Mutating a nanobody against a staphylococcal racemase family protein

The target is an aspartate/glutamate racemase family protein from Staphylococcus.

Target sequence: MNDLKHIGILAITAPGASLTYRKLVKSAFQHPEINGHPDITLHSINYAKYKASKGKTNMGDSWSKLLKETITKLENAGAELIICPSNTPHKFYNDIIEEINVEWLHIVESSKNEILKKDYKKPLLLGTKETLISNTFEPFFKNTDVSLIKPNENEIDHINQIISDELIKDNITNDSKYFFESLIKKYRESDNIDSVILGCTELPIIIDESITDLHLVDTTQTLADYALEHAIKQ

Starting nanobody, numbered sequentially rather than by an antibody scheme: QVQLQESGGGLVQAGGSLRLSCAGSGRLEDFHSVAWFRQAPGKEREFVSSIYMKSGFKVYRDSVKGRFTIARDNAANAVYLQMNSLKPEDTAVYYCAALDAKYLEEYWGQGTQVTVSS

A model of the two together, with the target as the first chain:
């Protein structure tokens, strides 16, 4: 296996995108059939344009245009496969994919493939409030034997508070570690969950083998791993 | 609208091989992916393998990796599942499914029986 597609990273947040870049490179060097990483181009969206698009009444059109322009820049730089390590831009995936020629690997699809490959049946989805109350993950598990489990409303609010107030600042408290340990144990007992989806880049900072022996599905890691597999030219 | 038809099932002794075929009334290469699922009596339908129709990327359930091979043949408008080193626990009805990525809709075939005797 000698040829790899040039990977383009559509970057919304710098921490998430830089982590994904490093995971992609690490996965490439650890891959038994690949000799090093492919060409990688990362485009970080202009912050002022990003802020302006969020505040508009017709945000969908403004966001979609900004994302498509960014994908075009990546394609012009040689990208043959696009990944985006943020969940929110995937709201526009279906509309954008019809208007571009370059392949875009959906972040949730990567996690679905890992869950199906590992035969996990009842994953607990953790993430930001936006991720947890949106219908982003559920359609990918329709017509499968996977039962996606989500925390209740009060738990979602508390998870989101920990992410925004502590984890984004790289601050880990014992109270928050205990909360996640207890939360996972609760759903293990009530719903027989067999795995936990870490649906944002901050969650692996606090959720690891020290607080649970359940299988962890890190969406950033699966995106990087599956992007590399998808990059192998046929 | 799209009709999928599985074929190639049958009775085989343990250690044997079978090749399943999935044919479609429409172009399979226009779908996002084509997958094989299986269902044993009294059990839930479970994932076996999938192939992305544009890239050729393949996913395998860990328990079949190395024994099963999924392949596409766009000229024949078909997706195949080559099953080697079959075991009694592979006994199931095997279903082909095609995913339309735009609507996340899956179209399913009627299934083909695979029976592996000891």
């Amino acid at each position: 296996m000698n040829d790899l597609k040039h990977i383009g990273i559509l970057a919304i947040t710098a921490p998430g995108a830089s982590l994904t870049y490093r995971k992609l490179v690490k996965s490439a060097f650890q891959h038994p059939e690949i000799n090093g990483h492919p060409d990688i181009t990362l485009h970080s969206i202009n912050y002022a344009k990003y802020k302006a698009s969020k505040g508009k009444t017709n945000m969908g059109d403004s966001w979609s245009k900004l994302l498509k322009e960014t994908i075009t820049k990546l394609e012009n730089a040689g990208a043959e496969l696009i990944i985006c390590p943020s969940n929110t831009p995937h709201k526009f995936y279906n509309d954008i994919i019809e208007e571009i020629n370059v392949e875009w690997l959906h972040i949730v699809e990567s996690s679905k493939n890992e869950i199906l490959k590992k035969d996990y049946k009842k994953p607990l989805l953790l993430g930001t409030k936006e991720t947890l109350i949106s219908n982003t993950f559920e359609p990918f598990f329709k017509n499968t034997d996977v039962s996606l489990i989500k925390p209740n409303e009060n738990e979602i609010d508390h998870i989101n508070q920990i992410i925004s107030d502590e984890l984004i600042k790289d601050n880990i408290t014992n109270d928050s570690k205990y909360f996640f340990e207890s939360l996972i144990k609760k759903y293990r007992e009530s719903d027989n969950i067999d795995s936990v989806i870490l649906g944002c880049t901050e969650l692996p900072i606090i959720i690891d083998e020290s607080i649970t022996d359940l299988h962890l599905v890190d969406t950033t890691q699966t995106l990087a791993d599956y992007a590399l597999e998808h990059a192998i030219k046929q | 609208q799209v009709q999928l038809q599985e074929s190639g099932g049958g009775l085989v002794q343990a250690g044997g091989s079978l090749r399943l075929s999935c044919a479609g009334s429409g172009r399979l290469e226009d779908f996002h992916s084509v997958a094989w699922f299986r269902q044993a009596p009294g059990k839930e339908r479970e994932f076996v393998s999938s192939i992305y129709m544009k890239s050729g990327f393949k996913v395998y359930r860990d328990s079949v990796k190395g024994r099963f091979t999924i392949a596409r043949d766009n000229a024949a408008n078909a997706v195949y599942l080559q099953m080697n080193s079959l075991k009694p626990e592979d006994t199931a009805v095997y279903y082909c499914a095609a995913l339309d990525a735009k609507y996340l809709e899956e179209y399913w075939g009627q299934g083909t029986q695979v029976t592996v005797s000891s």

All structures and binding changes here are computed predictions, not experimental observations.

Problem 1. How does predicted binding shift, if at all, with the binder mutations Gly56Leu in CDR2 and Ala101Asn in CDR3?

Solution. It shifts downward, so the starting design stays. Leu56 rests against target Gln234, which glycine only grazes, while Asn101 loses alanine's faint contact with target Asn94. Neither mutation can be blamed individually.

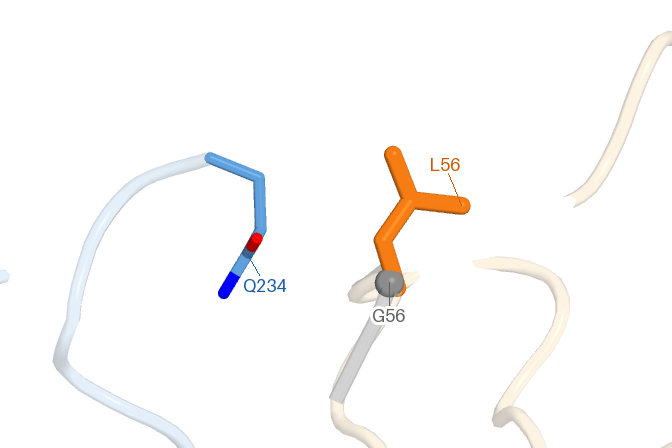
Gly56Leu beside target Gln234, with the old side chain gray, the new one orange and target residues blue. The close-ups each come from a single predicted structure, whose polar contacts are dashed; the text counts only contacts that most of the models share.

Problem 2. Give a verdict on Lys102His in CDR3: tighter, looser or the same predicted binding?

Solution. Looser, so Lys102 stays. Both residues touch target Glu98 and make a backbone hydrogen bond to target Asn94, but histidine replaces the salt bridge to Glu98 with a hydrogen bond. That carboxylate probably prefers a fully charged partner.

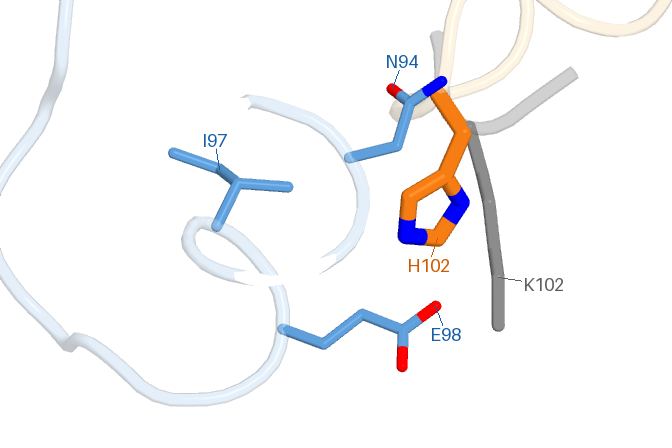
Lys102His with target Asn94, Ile97 and Glu98.

Problem 3. Val59Tyr in CDR2: keep or toss?

Solution. Toss; predicted binding worsens greatly. Valine sits against target Asn113, whereas the tyrosine variant cannot be placed reliably on the target. The ring may be too large for this spot.

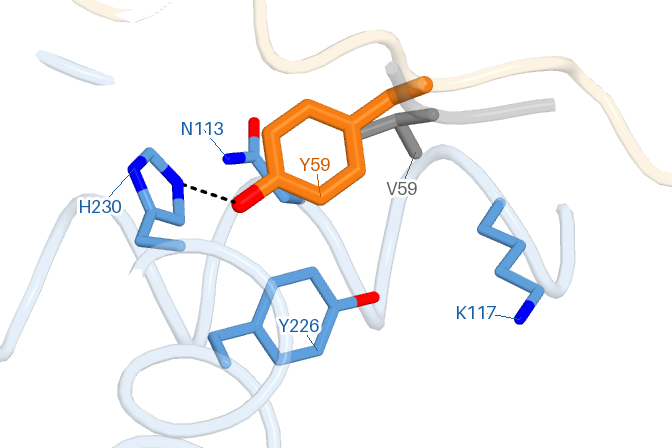
Val59Tyr with target Asn113, Lys117, Tyr226 and His230.

Problem 4. Explain briefly how His32Asp in CDR1, together with Ser55His in CDR2, changes binding.

Solution. The pair sharply erodes predicted binding and is dropped. His32 hydrogen-bonds to target Glu109, and Ser55 brushes target Lys5, Glu103, His230 and Gln234. The variant has no dependable binding geometry. Repulsion between Asp32 and target Glu109 is plausible, but this step does not isolate it.

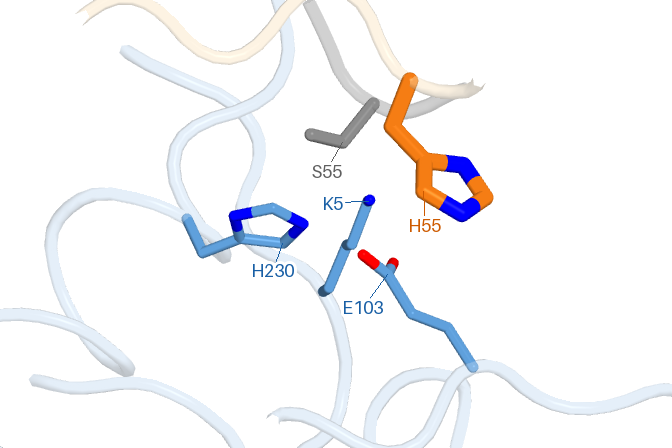
Ser55His with target Lys5, Glu103 and His230.

Problem 5. Does the binder gain or lose predicted affinity with Phe57Tyr in CDR2 and Leu99Asn in CDR3?

Solution. It loses a great deal, and both are discarded. Phe57 lies against target Tyr226, Glu229 and His230, while Leu99 has no lasting target contact. The variant's placement is too uncertain for its contacts to explain the loss.

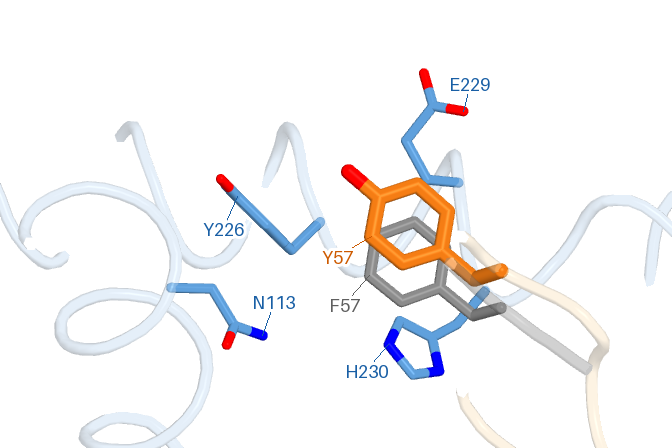
Phe57Tyr with target Asn113, Tyr226, Glu229 and His230.

Problem 6. Does Val59Ile in CDR2 enhance predicted binding?

Solution. Yes, greatly, and this becomes the best design so far. Isoleucine keeps the contact with target Asn113 and also reaches target Tyr226. Elsewhere, binder Glu44 meets target Asp145. One extra carbon seems to fill a space between helical residues that cannot accommodate tyrosine.

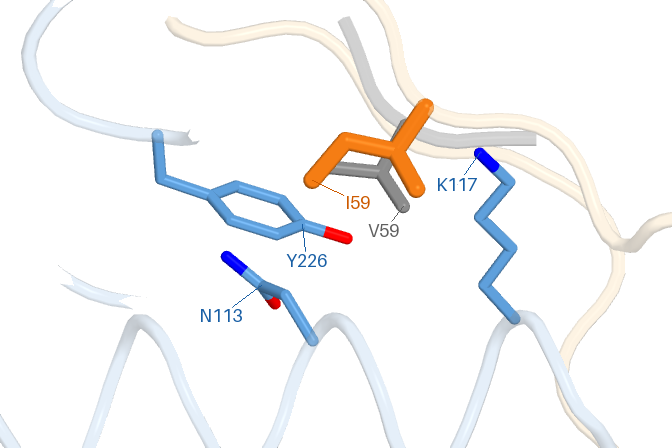
Val59Ile with target Asn113, Lys117 and Tyr226.

Problem 7. How does predicted binding shift, if at all, with His32Arg in CDR1?

Solution. It shifts upward, and Arg32 is carried forward. Still lying against target Glu109, the residue trades a hydrogen bond for a salt bridge and also hydrogen-bonds to the backbone of target Trp104. Arginine's long, positive side chain can serve both partners, which probably helps. Elsewhere, binder Arg45 gains a backbone-to-backbone hydrogen bond with target Asp145, and binder Tyr103 engages target Glu98 as binder Lys102 loses its packing there.

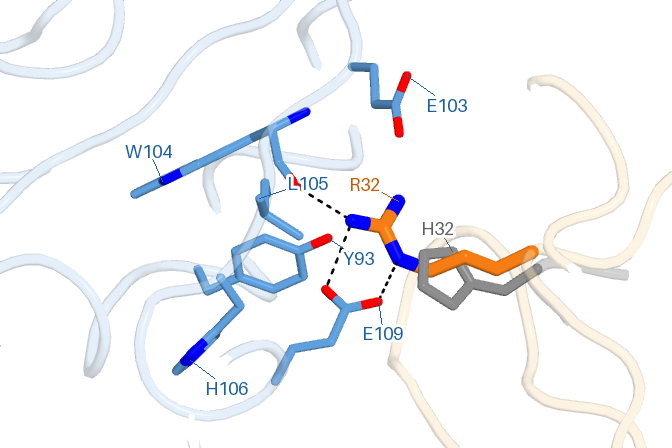
His32Arg with target Tyr93, Trp104 and Glu109.

Problem 8. Give a verdict on Tyr52Leu in CDR2: tighter, looser or the same predicted binding?

Solution. Much looser than the best design so far, so Tyr52 stays. Tyrosine hydrogen-bonds to target Glu109 and Asn113 and presses against Glu109 and His230. Leucine retains only the His230 contact, and binder Arg32 loses its bond to target Trp104. The aromatic ring may help organize this patch.

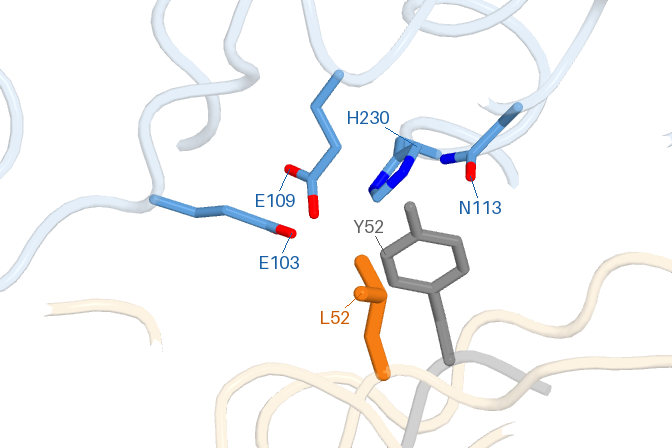
Tyr52Leu with target Glu109, Asn113 and His230.

Problem 9. Tyr52Asp in CDR2: keep or toss?

Solution. Toss; predicted binding worsens greatly. Aspartate gives up the ring's contacts and puts a negative charge near target Glu109, which likely repels it. The binder shifts position, and its Arg32 again lets go of target Trp104.

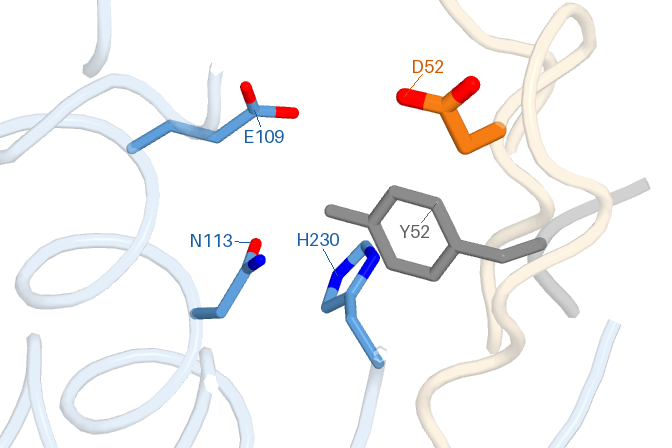
Tyr52Asp with target Glu109, Asn113 and His230.

Problem 10. Explain briefly how Arg32Asn in CDR1 changes binding.

Solution. It severely erodes predicted binding and is dropped. Asparagine merely grazes target Tyr93, losing the salt bridge to target Glu109 and the bond to target Trp104. A short, neutral side chain apparently lacks both the reach and the charge.

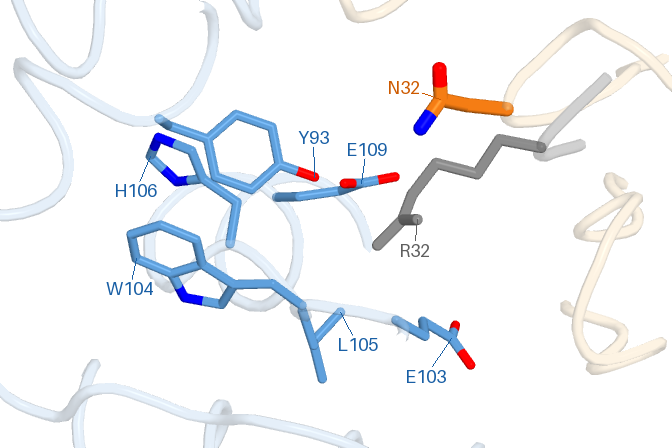
Arg32Asn with target Tyr93, Trp104 and Glu109.

Problem 11. Does the binder gain or lose predicted affinity with Phe57Tyr alone?

Solution. It loses a great deal, so Phe57 stays. Tyrosine still touches target Tyr226 and Glu229, but no longer His230. The added hydroxyl may displace the ring in this setting, although that contact change is small for so large a loss.

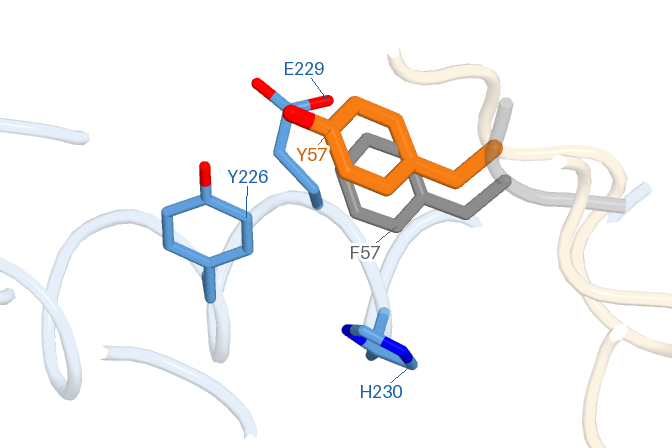
Phe57Tyr with target Tyr226, Glu229 and His230.

Problem 12. Does Arg32Lys in CDR1 enhance predicted binding?

Solution. No, it reduces it, and Arg32 stays. Lysine preserves the salt bridge with target Glu109 and hydrogen-bonds to target Tyr93, but loses the packing against Glu109 and the bond to target Trp104. Charge appears to supply only part of the benefit, with arginine's broad guanidinium group adding more.

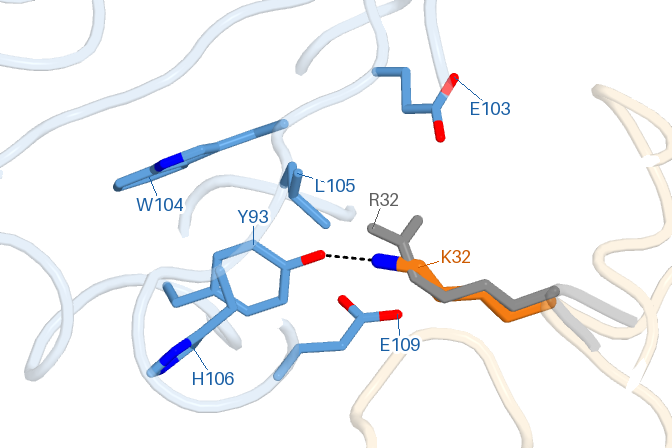
Arg32Lys with target Tyr93, Trp104 and Glu109.

Problem 13. How does predicted binding shift, if at all, with Ala101Arg and Tyr103Val in CDR3?

Solution. It shifts upward, and both join the best design so far. Ala101 only brushes target Tyr93, whereas Arg101 lies against target Ile97. Tyr103 touches target Asn94 and hydrogen-bonds to target Glu98; Val103 instead nestles against target Tyr93, His106 and Phe140, with a backbone hydrogen bond to Asn94.

Binder Leu104 gives up its contacts with target Tyr93 and His106, while binder Arg32 and Ser55 gain hydrogen bonds to target Tyr93 and His230, respectively. A compact hydrophobic side chain plausibly suits the aromatic patch, but this step cannot credit either mutation alone.

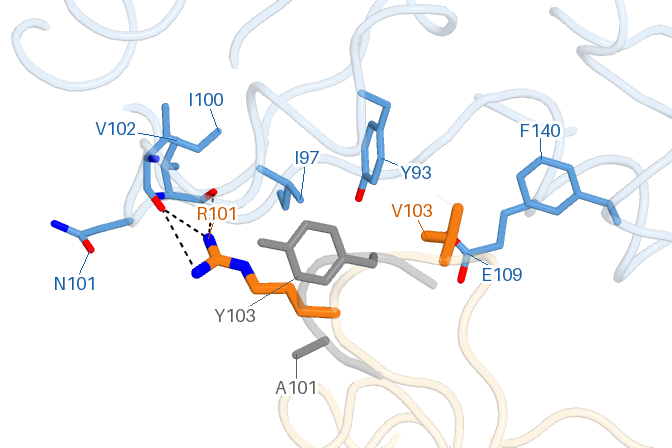
Tyr103Val and Ala101Arg, with the old binder overlaid on the new pose, near target Tyr93, Ile97 and Phe140.

Problem 14. Give a verdict on Tyr52Phe with Phe57Tyr in CDR2: tighter, looser or the same predicted binding?

Solution. About the same, so neither is adopted. Phe52 keeps the contact with target His230 but loses those with target Glu109 and Asn113. Tyr57 retains target Tyr226, Glu229 and, this time, His230. Since Phe57Tyr alone is costly in step 11, removing one hydroxyl may make room for the other, although the intervening CDR3 mutations could also matter.

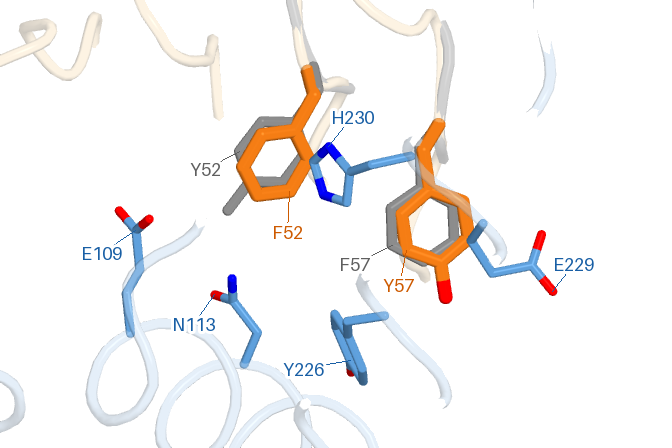
Phe57Tyr and Tyr52Phe with target Glu109, Asn113, Tyr226, Glu229 and His230.

The best design overall comes from step 13. It carries His32Arg, Val59Ile, Ala101Arg and Tyr103Val, and is predicted to bind far better than the starting nanobody.

Final sequence: QVQLQESGGGLVQAGGSLRLSCAGSGRLEDFRSVAWFRQAPGKEREFVSSIYMKSGFKIYRDSVKGRFTIARDNAANAVYLQMNSLKPEDTAVYYCAALDRKVLEEYWGQGTQVTVSS

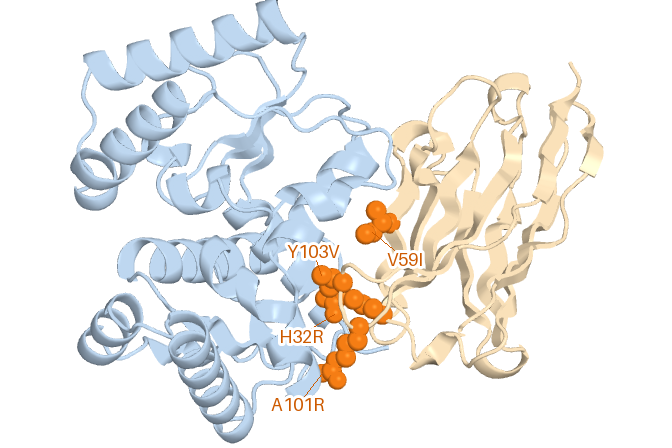
The final complex, with the target pale blue, the binder pale orange and side chains that differ from the start as orange spheres.

Against this target, the predictions favor arginine at binder position 32, linking target Glu109 and Trp104, and lysine at 102, facing target Glu98. Along the target helices bearing Asn113, Tyr226 and His230, they favor isoleucine at binder position 59 and aromatic rings at 52 and 57, with tyrosine at one and phenylalanine at the other. In CDR3, they favor Arg101 and Val103 as a pair. Binder framework residues Arg61 and Asp62 add salt bridges to the target's Lys117 to Asp119 stretch, though no step tests them.

The predictions argue against tyrosine at binder position 59, leucine or aspartate at 52, tyrosines at both 52 and 57, histidine at 102, and a short side chain at 32. More broadly, they favor keeping negative charge away from target Glu109.